Student: The target is a substrate-binding domain-containing protein from Thiomicrorhabdus, possibly just one domain: MSSLFALCISAFILCSPVRADDILLLCNLNSASPITLSSQQLKRIYTMKTRVWSDGTPITVFTLQTSDPVHKLFTQKLLKTNIYQLDRIWNRLTFSGQGRPPIILDTEEEMLANLKETPGAIGYLSGEIDSSKDLHPIQIREP

The starting antibody Fv is: VH: EVKLLESGPGLVQPSQTLSLTCTVSGFSLDDYFVSWVRQPPGKGLEWIAAIAPDGDPFYNSALKSRLSINRDTSKSQVFLKMNSLQTEDTAIYFCTRMINGSAFDYWGPGTMVTVSS VL: DIQMTQSPPSLSASLGDKVTITCQASQDIDRFLAWYQQKPGKAPRQLIRYPSLRELGTPSRFSGSGSGRDFSFSISNVASEDIASYYCLQVLRGLTFGAGTKLEIK

Predicted starting complex, target first:
């Protein structure tokens, strides 16, 4: 019995153009070598537990806002953590005075600009932006 | 639409306890910090307290011994108590939403609290 | 606790002037500072964060700079709608406002 729903499966339009495999993790380091981190190393950076790169350069962590779909994808796929847990960790740094929180930006354009201008920066973009000319991609090593 | 609305007693006597309520709509208390900021008449702003999405409280250290912040997420309400009121506690009390722990993006209209005998 | 010393407490300016307000932190706060505008009878509004990053809708005549302990905020080409009180806010260790600067137009 073939049912015939013609019609329009109205496409649920995703207003979310971000693809899971397109998050580009970037850093601003003066390095000729490819940069690889484990998932655990990335999490230590983004929870502000690791504060310097191996060459001694201070790490400046940039993020997008909690509500940003690129940020949600980054936290889910790369950090593998709950966005509200991460926000809670960062806010405790502010209120406790026990560290420096990340710098939280509104747009990917701001992210790209700040990454380019800040030695030691780490951040991310959706894969649809060609930002690798001035910045080094970071590869995540699976365990 | 994000909204915050303060309510409180208006007039209170010294040594009593202030109880303020912030009712929020358009967002979940499980997602955002909510903060209290006060402003004495003709004077500057002072941050008082915040409550985290998990319910953890944070206080201005100068006021901490007199403050308690709590919430009821089922009613979308945040509560501030301040004990041992003095006349210098007279102020407009604002409830505000914080984003990412560093910015106050939405504010209520504020409620005036006068501490006077 | 971090204390914020804001100067001057008040300014009087003519339309078209450039004015500058300063804040000094009692400790190094890196770039963790914002500037707020409060018009009479209204709730405050954040204009600038990380001293030089303008919020959406902030006119380009508002600018900020500084890092560490010393910060400045400037309004170029002052307009009548700029009548307000202005506050710095440090956001590194707790939250501390400066005492404010009241801007009036002559």
């Amino acid at each position: 019995m073939s049912s015939l729903f013609a019609l329009c499966i109205s496409a649920f339009i995703l207003c979310s153009p971000v693809r899971a495999d397109d998050i580009l993790l970037l850093c601003n380091l003066n390095s000729a070598s490819p940069i690889t981190l484990s998932s655990q190393q990335l999490k230590r950076i983004y929870t502000m537990k690791t504060r310097v790169w191996s060459d001694g350069t201070p790490i400046t962590v940039f993020t997008l806002q909690t509500s940003d779909p690129v940020h949600k994808l980054f936290t889910q796929k790369l950090l593998k953590t709950n966005i509200y847990q991460l926000d809670r960790i960062w806010n405790r740094l502010t209120f406790s005075g026990q560290g420096r929180p990340p710098i939280i930006l509104d747009t990917e354009e701001e992210m790209l600009a700040n990454l380019k201008e800040t030695p030691g920066a780490i951040g991310y973009l959706s894969g649809e932006i060609d930002s690798s000319k001035d910045l080094h991609p970071i590869q995540i090593r699976e365990p | 639409e994000v909204k915050l609305l303060e309510s409180g007693p208006g007039l209170v006597q010294p040594s009593q306890t202030l109880s303020l309520t912030c009712t929020v709509s358009g967002f979940s208390l499980d997602d955002y910090f909510v903060s209290w900021v006060r402003q004495p008449p003709g004077k500057g702003l002072e941050w008082i307290a915040a409550i985290a999405p998990d319910g953890d409280p944070f206080y201005n250290s100068a006021l901490k011994s007199r403050l308690s912040i709590n919430r009821d997420t089922s009613k979308s309400q945040v509560f501030l108590k301040m004990n041992s009121l003095q006349t210098e506690d007279t102020a407009i009390y604002f409830c505000t939403r914080m984003i990412n722990g560093s910015a106050f993006d939405y504010w209520g209209p504020g409620t005036m609290v006068t501490v006077s005998s | 606790d971090i204390q914020m010393t804001q100067s001057p407490p008040s300014l009087s300016a003519s339309l078209g002037d450039k004015v500058t307000i300063t804040c000094q932190a009692s400790q190094d706060i890196d770039r963790f500072l914002a500037w707020y505008q409060q018009k009479p009878g209204k709730a405050p509004r954040q204009l600038i964060r990380y001293p030089s990053l303008r919020e959406l809708g902030t006119p380009s005549r508002f600018s900020g700079s500084g890092s560490g302990r010393d910060f400045s905020f400037s309004i170029s080409n002052v307009a009548s709608e700029d009548i307000a009180s202005y506050y710095c806010l440090q956001v590194l260790r707790g939250l501390t406002f400066g005492a404010g600067t009241k801007l009036e137009i002559k």

Where do they meet?

Tutor: With each chain numbered sequentially, the heavy chain mainly covers the target's helical stretch from Y84 to F95. The light chain runs along target R100, I103 and I104. Structures and outcomes here are model predictions, so experiments might tell another story.

Student: What does heavy-chain F33L + N100H with light-chain L92Y do?

Tutor: Computed binding is about level, so the starting design remains the template. L33 keeps the packing against target N91 and F95. H100 trades a hydrogen bond to target T66 for contact with D87, while Y92 adds target P101 to its R100 contact.

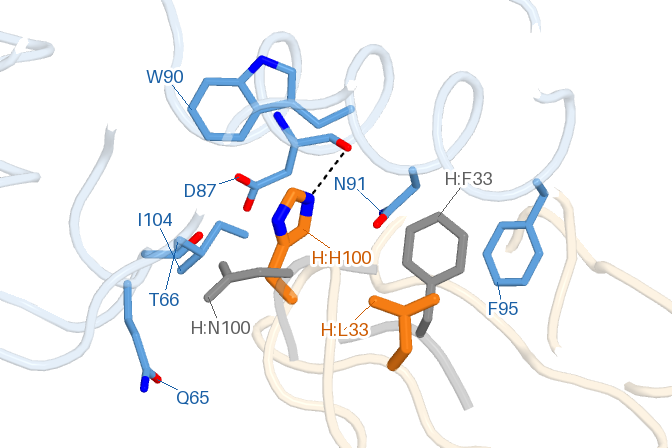
Heavy-chain N100H and F33L near target T66, D87, N91 and F95, with old side chains gray, new ones orange and the target blue. Throughout, dashed lines are the polar contacts of just the one model drawn; the text follows the consensus of the predictions, so the two can differ.

Student: And heavy-chain F33E?

Tutor: It ranks lower. Glutamate hydrogen-bonds to target N91 but gives up the ring's packing on N91 and F95. Its negative charge may also sit poorly near target D87.

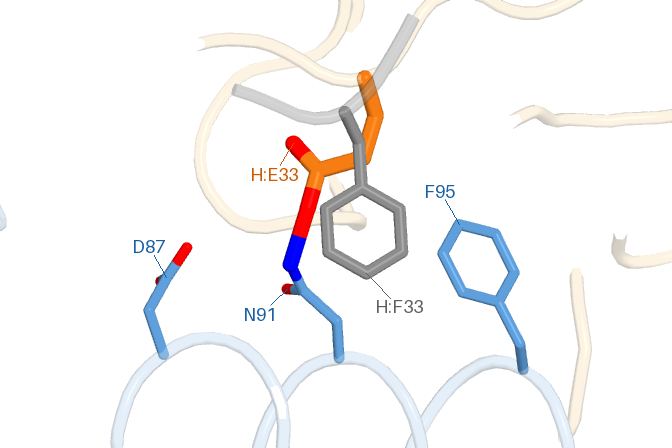
Heavy-chain F33E with target D87, N91 and F95.

Student: What about light-chain D30E?

Tutor: That is predicted to be tolerated, without a gain. Either acid in this CDR-L1 position forms a salt bridge with target R100, so length seems to matter little.

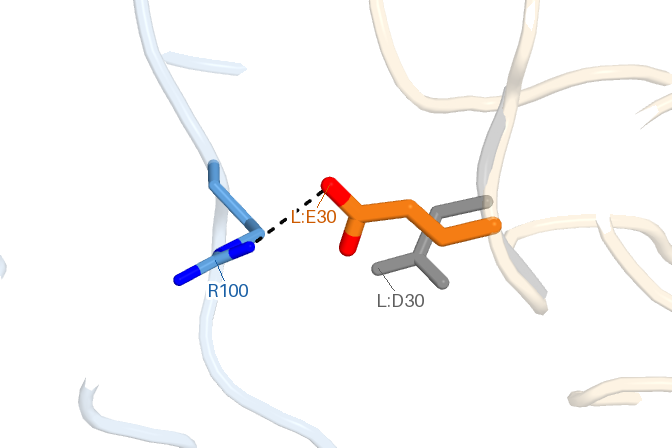
Light-chain D30E with target R100.

Student: Heavy-chain P57K?

Tutor: The ranking hardly moves. Neither residue at this CDR-H2 position holds a lasting target contact, though neighboring F58 loses touch with target R92.

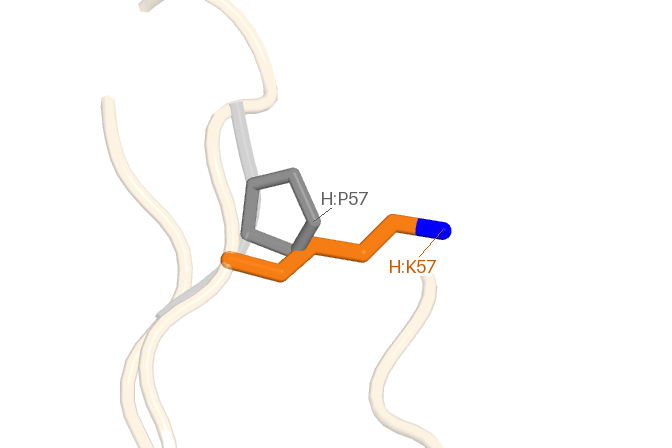
Heavy-chain P57K, with no target residue close enough to draw.

Student: How does heavy-chain F33H fare?

Tutor: It is predicted to bind about equally well. Like glutamate, histidine loses target F95, but it still packs against N91 and hydrogen-bonds to both N91 and D87. Losing F95 therefore seems affordable here when a compatible polar ring compensates.

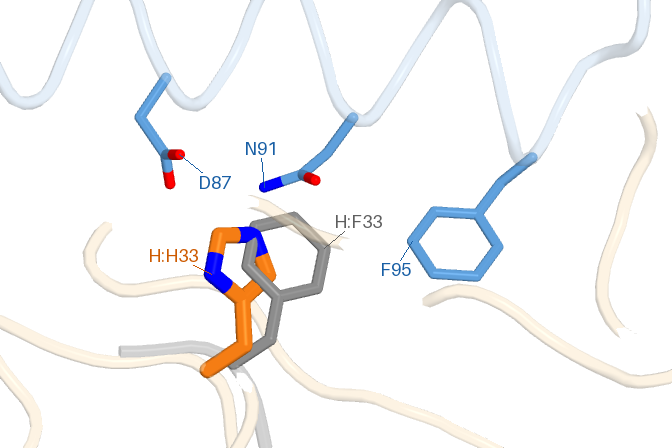
Heavy-chain F33H with target D87, N91 and F95.

Student: What about heavy-chain F58P + G101N with light-chain R93D?

Tutor: Computed binding goes up, and this design becomes the template. In CDR-H3, G101 only grazed the target, whereas N101 packs against target I104 and makes a backbone hydrogen bond to N91. P58 keeps target F95 but not R92, and D93 touches target G97 as arginine did. The fuller CDR-H3 contact may help, but no swap can be credited alone.

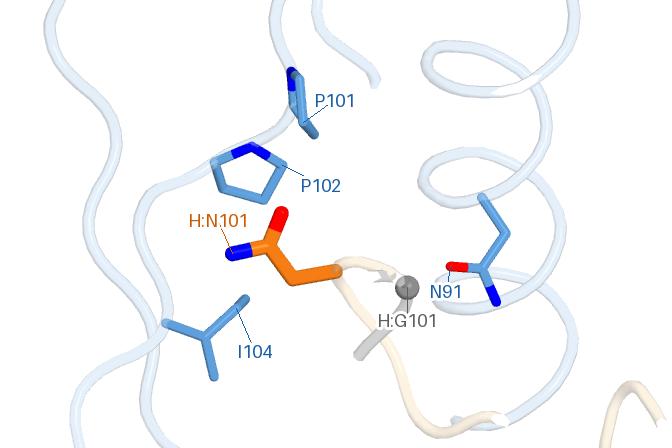
Heavy-chain G101N with target N91, P101, P102 and I104.

Student: And light-chain Y50R?

Tutor: It is predicted to bind far worse. This CDR-L2 tyrosine lies against target I103 and I104 and hydrogen-bonds to the I104 backbone. With arginine, no reliable pose emerges. A flexible, charged side chain is probably a poor substitute for a ring on that hydrophobic strand.

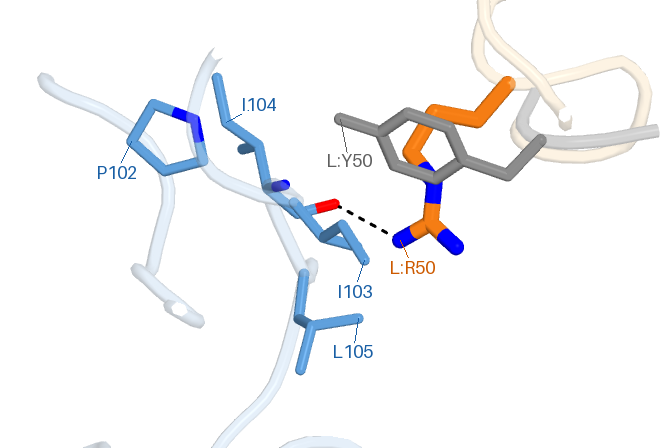
Light-chain Y50R with target P102, I103, I104 and L105.

Student: Heavy-chain D56G with light-chain L92E + G94S?

Tutor: That ranks much lower. G56 forfeits a salt bridge to target R92, although E92 gains one with target R100. S94 keeps its backbone bond to target T94, but light-chain V91 loses its own, and D93 leaves target G97. The missing bridge or a disturbed CDR-L3 could be responsible.

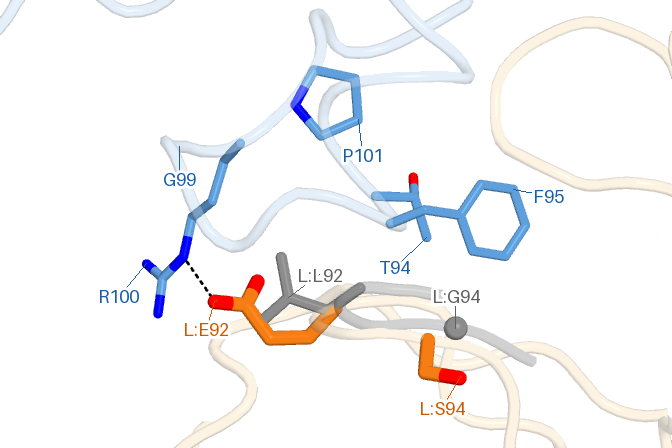
Light-chain L92E and G94S with target T94, F95 and R100.

Student: What happens with heavy-chain P53R?

Tutor: It is predicted to bind more tightly and becomes the template. Proline only brushed target R88, while arginine packs against it. Heavy-chain D30 gains a backbone hydrogen bond to R88, and heavy-chain F33 and A50 pick up target R92 and F95. Charge alone would argue against pairing two arginines, so the added contacts presumably outweigh the repulsion.

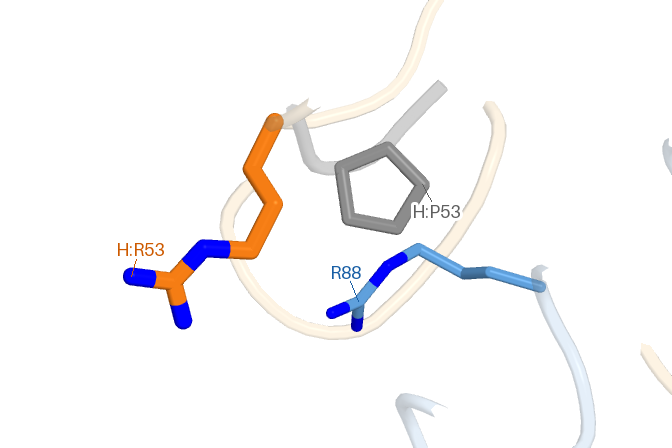
Heavy-chain P53R with target R88, the old binder overlaid on the new pose.

Student: Heavy-chain D31S + P58Q with light-chain G94S?

Tutor: Computed binding goes down. S31 loses target Y84, as does heavy-chain Y32, while Q58 keeps target F95 and S94 keeps its bond to target T94. Lost Y84 packing is one plausible cause. G94S also appears in both this and an earlier lower-ranking design, though never alone.

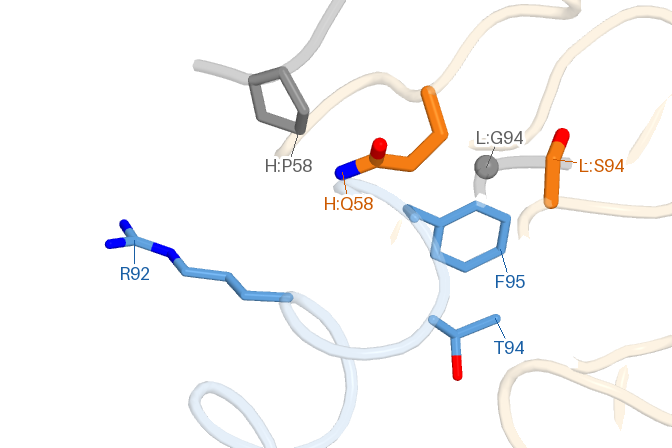
Light-chain G94S and heavy-chain P58Q with target R92, T94 and F95.

Student: And light-chain L95S?

Tutor: It is predicted to be severely damaging. This CDR-L3 leucine packs against target T94, whereas serine scarcely reaches F95. Heavy-chain contacts with target Y84 and R88 also drop away, suggesting that the leucine's hydrophobic bulk helps seat the whole Fv.

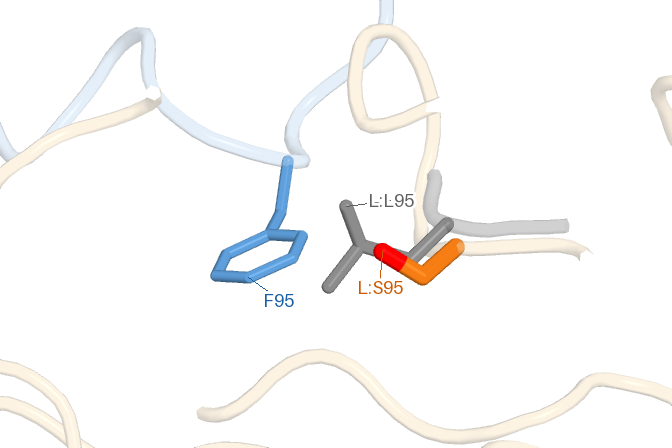
Light-chain L95S with target F95, the old binder overlaid on the new pose.

Student: What about heavy-chain F33Y + P58S with light-chain L53F?

Tutor: It ranks alongside the template, although the pose shifts. Y33 trades packing on target R88, R92 and F95 for contact with D87 and a hydrogen bond to N91. S58 keeps target F95, and F53 rests on target L105 and N114, where leucine made only glancing contacts. Gains and losses seem to cancel.

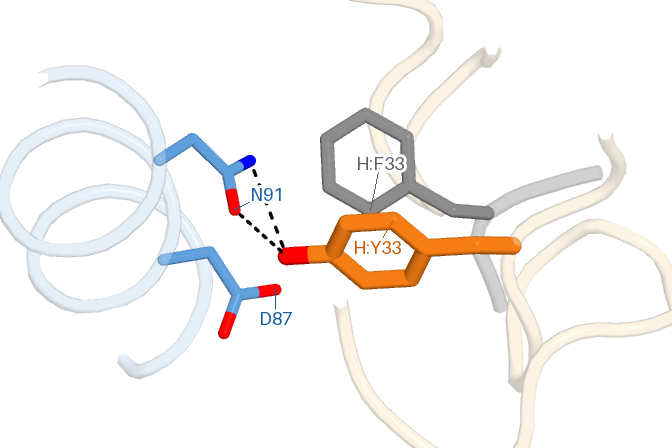
Heavy-chain F33Y with target D87 and N91, the old binder overlaid on the new pose.

Student: Heavy-chain F33W + N100D with light-chain L92E?

Tutor: Computed binding is essentially unchanged. W33 retains phenylalanine's packing and adds a hydrogen bond to the target R88 backbone. D100 still bonds to target T66 but brings negative charge near D87. E92 again forms a salt bridge with target R100, so that swap need not be harmful.

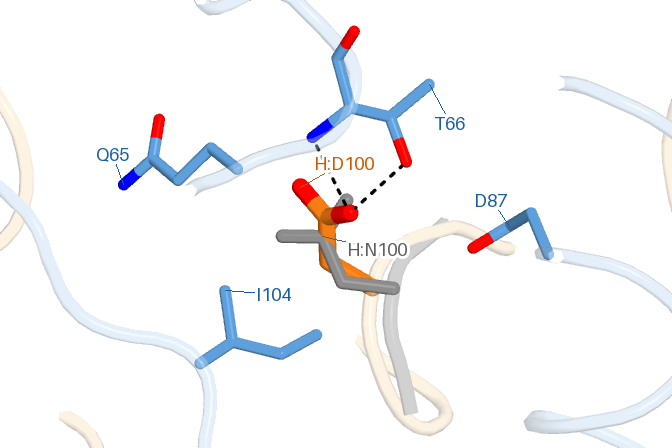
Heavy-chain N100D with target Q65, T66, D87 and I104.

Student: Heavy-chain Y32D?

Tutor: It is predicted to bind more weakly. The CDR-H1 tyrosine packs against target Y84. Aspartate loses that contact and sits near target D87, where like charges probably repel.

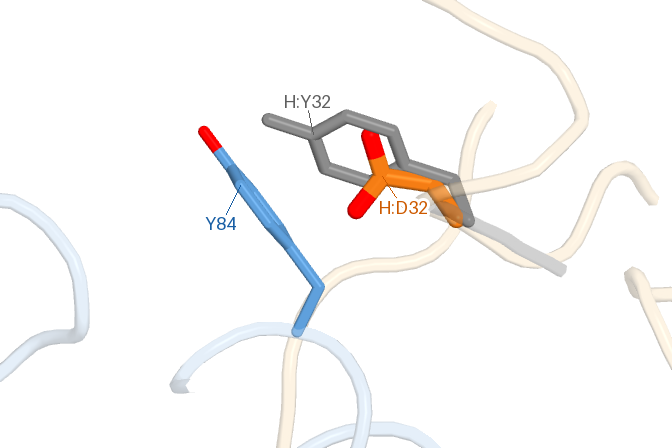
Heavy-chain Y32D with target Y84.

Student: And heavy-chain A103R?

Tutor: It is predicted to be neutral. Neither side chain at this CDR-H3 position steadily engages the target, though neighboring S102 loses its packing on target T94.

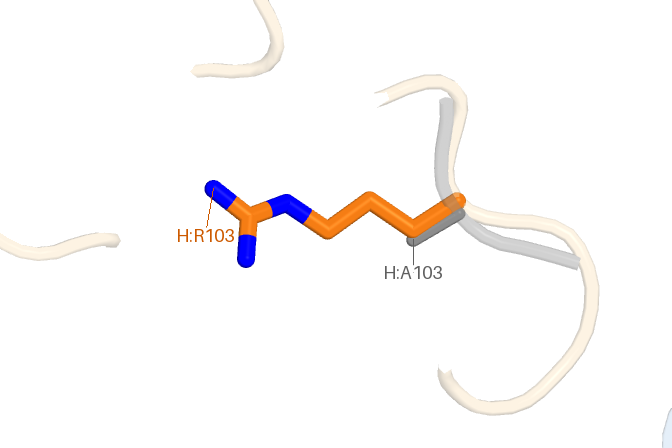
Heavy-chain A103R, with no target residue close enough to draw.

Student: Which design ranks highest overall?

Tutor: The one carrying heavy-chain P53R + F58P + G101N and light-chain R93D. It ranks above the start, with a confidently predicted interface: VH: EVKLLESGPGLVQPSQTLSLTCTVSGFSLDDYFVSWVRQPPGKGLEWIAAIARDGDPPYNSALKSRLSINRDTSKSQVFLKMNSLQTEDTAIYFCTRMINNSAFDYWGPGTMVTVSS VL: DIQMTQSPPSLSASLGDKVTITCQASQDIDRFLAWYQQKPGKAPRQLIRYPSLRELGTPSRFSGSGSGRDFSFSISNVASEDIASYYCLQVLDGLTFGAGTKLEIK

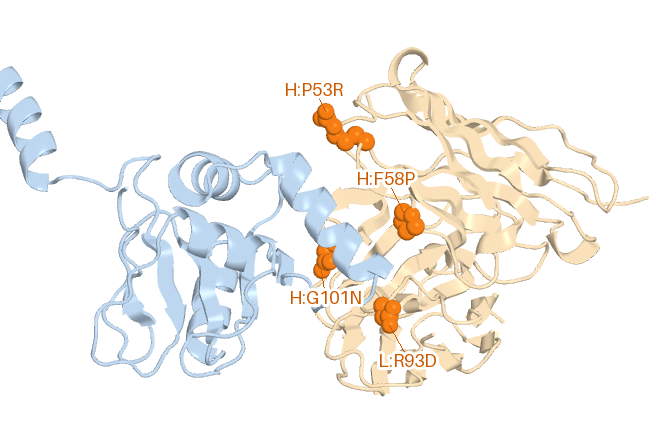
The final complex, with the target pale blue, the binder pale orange and side chains that differ from the start as orange spheres.

Student: So what does this target want from a binder?

Tutor: The predictions favor an aromatic ring at light-chain 50 against target I103 and I104, and hydrophobic bulk at light-chain 95 by target T94. On the heavy chain, they favor Y32 against target Y84, R53 against R88 and, with its companion swaps, N101 between N91 and I104. Heavy-chain 33 accepts several rings or leucine, mostly judged in combination.

The template also places acids opposite target arginines: light-chain D30 by R100, and heavy-chain D54 and D56 by R88 and R92. The predictions argue against acids at heavy-chain 32 or 33, arginine at light-chain 50 and serine at light-chain 95, and they cast some suspicion on replacing light-chain G94.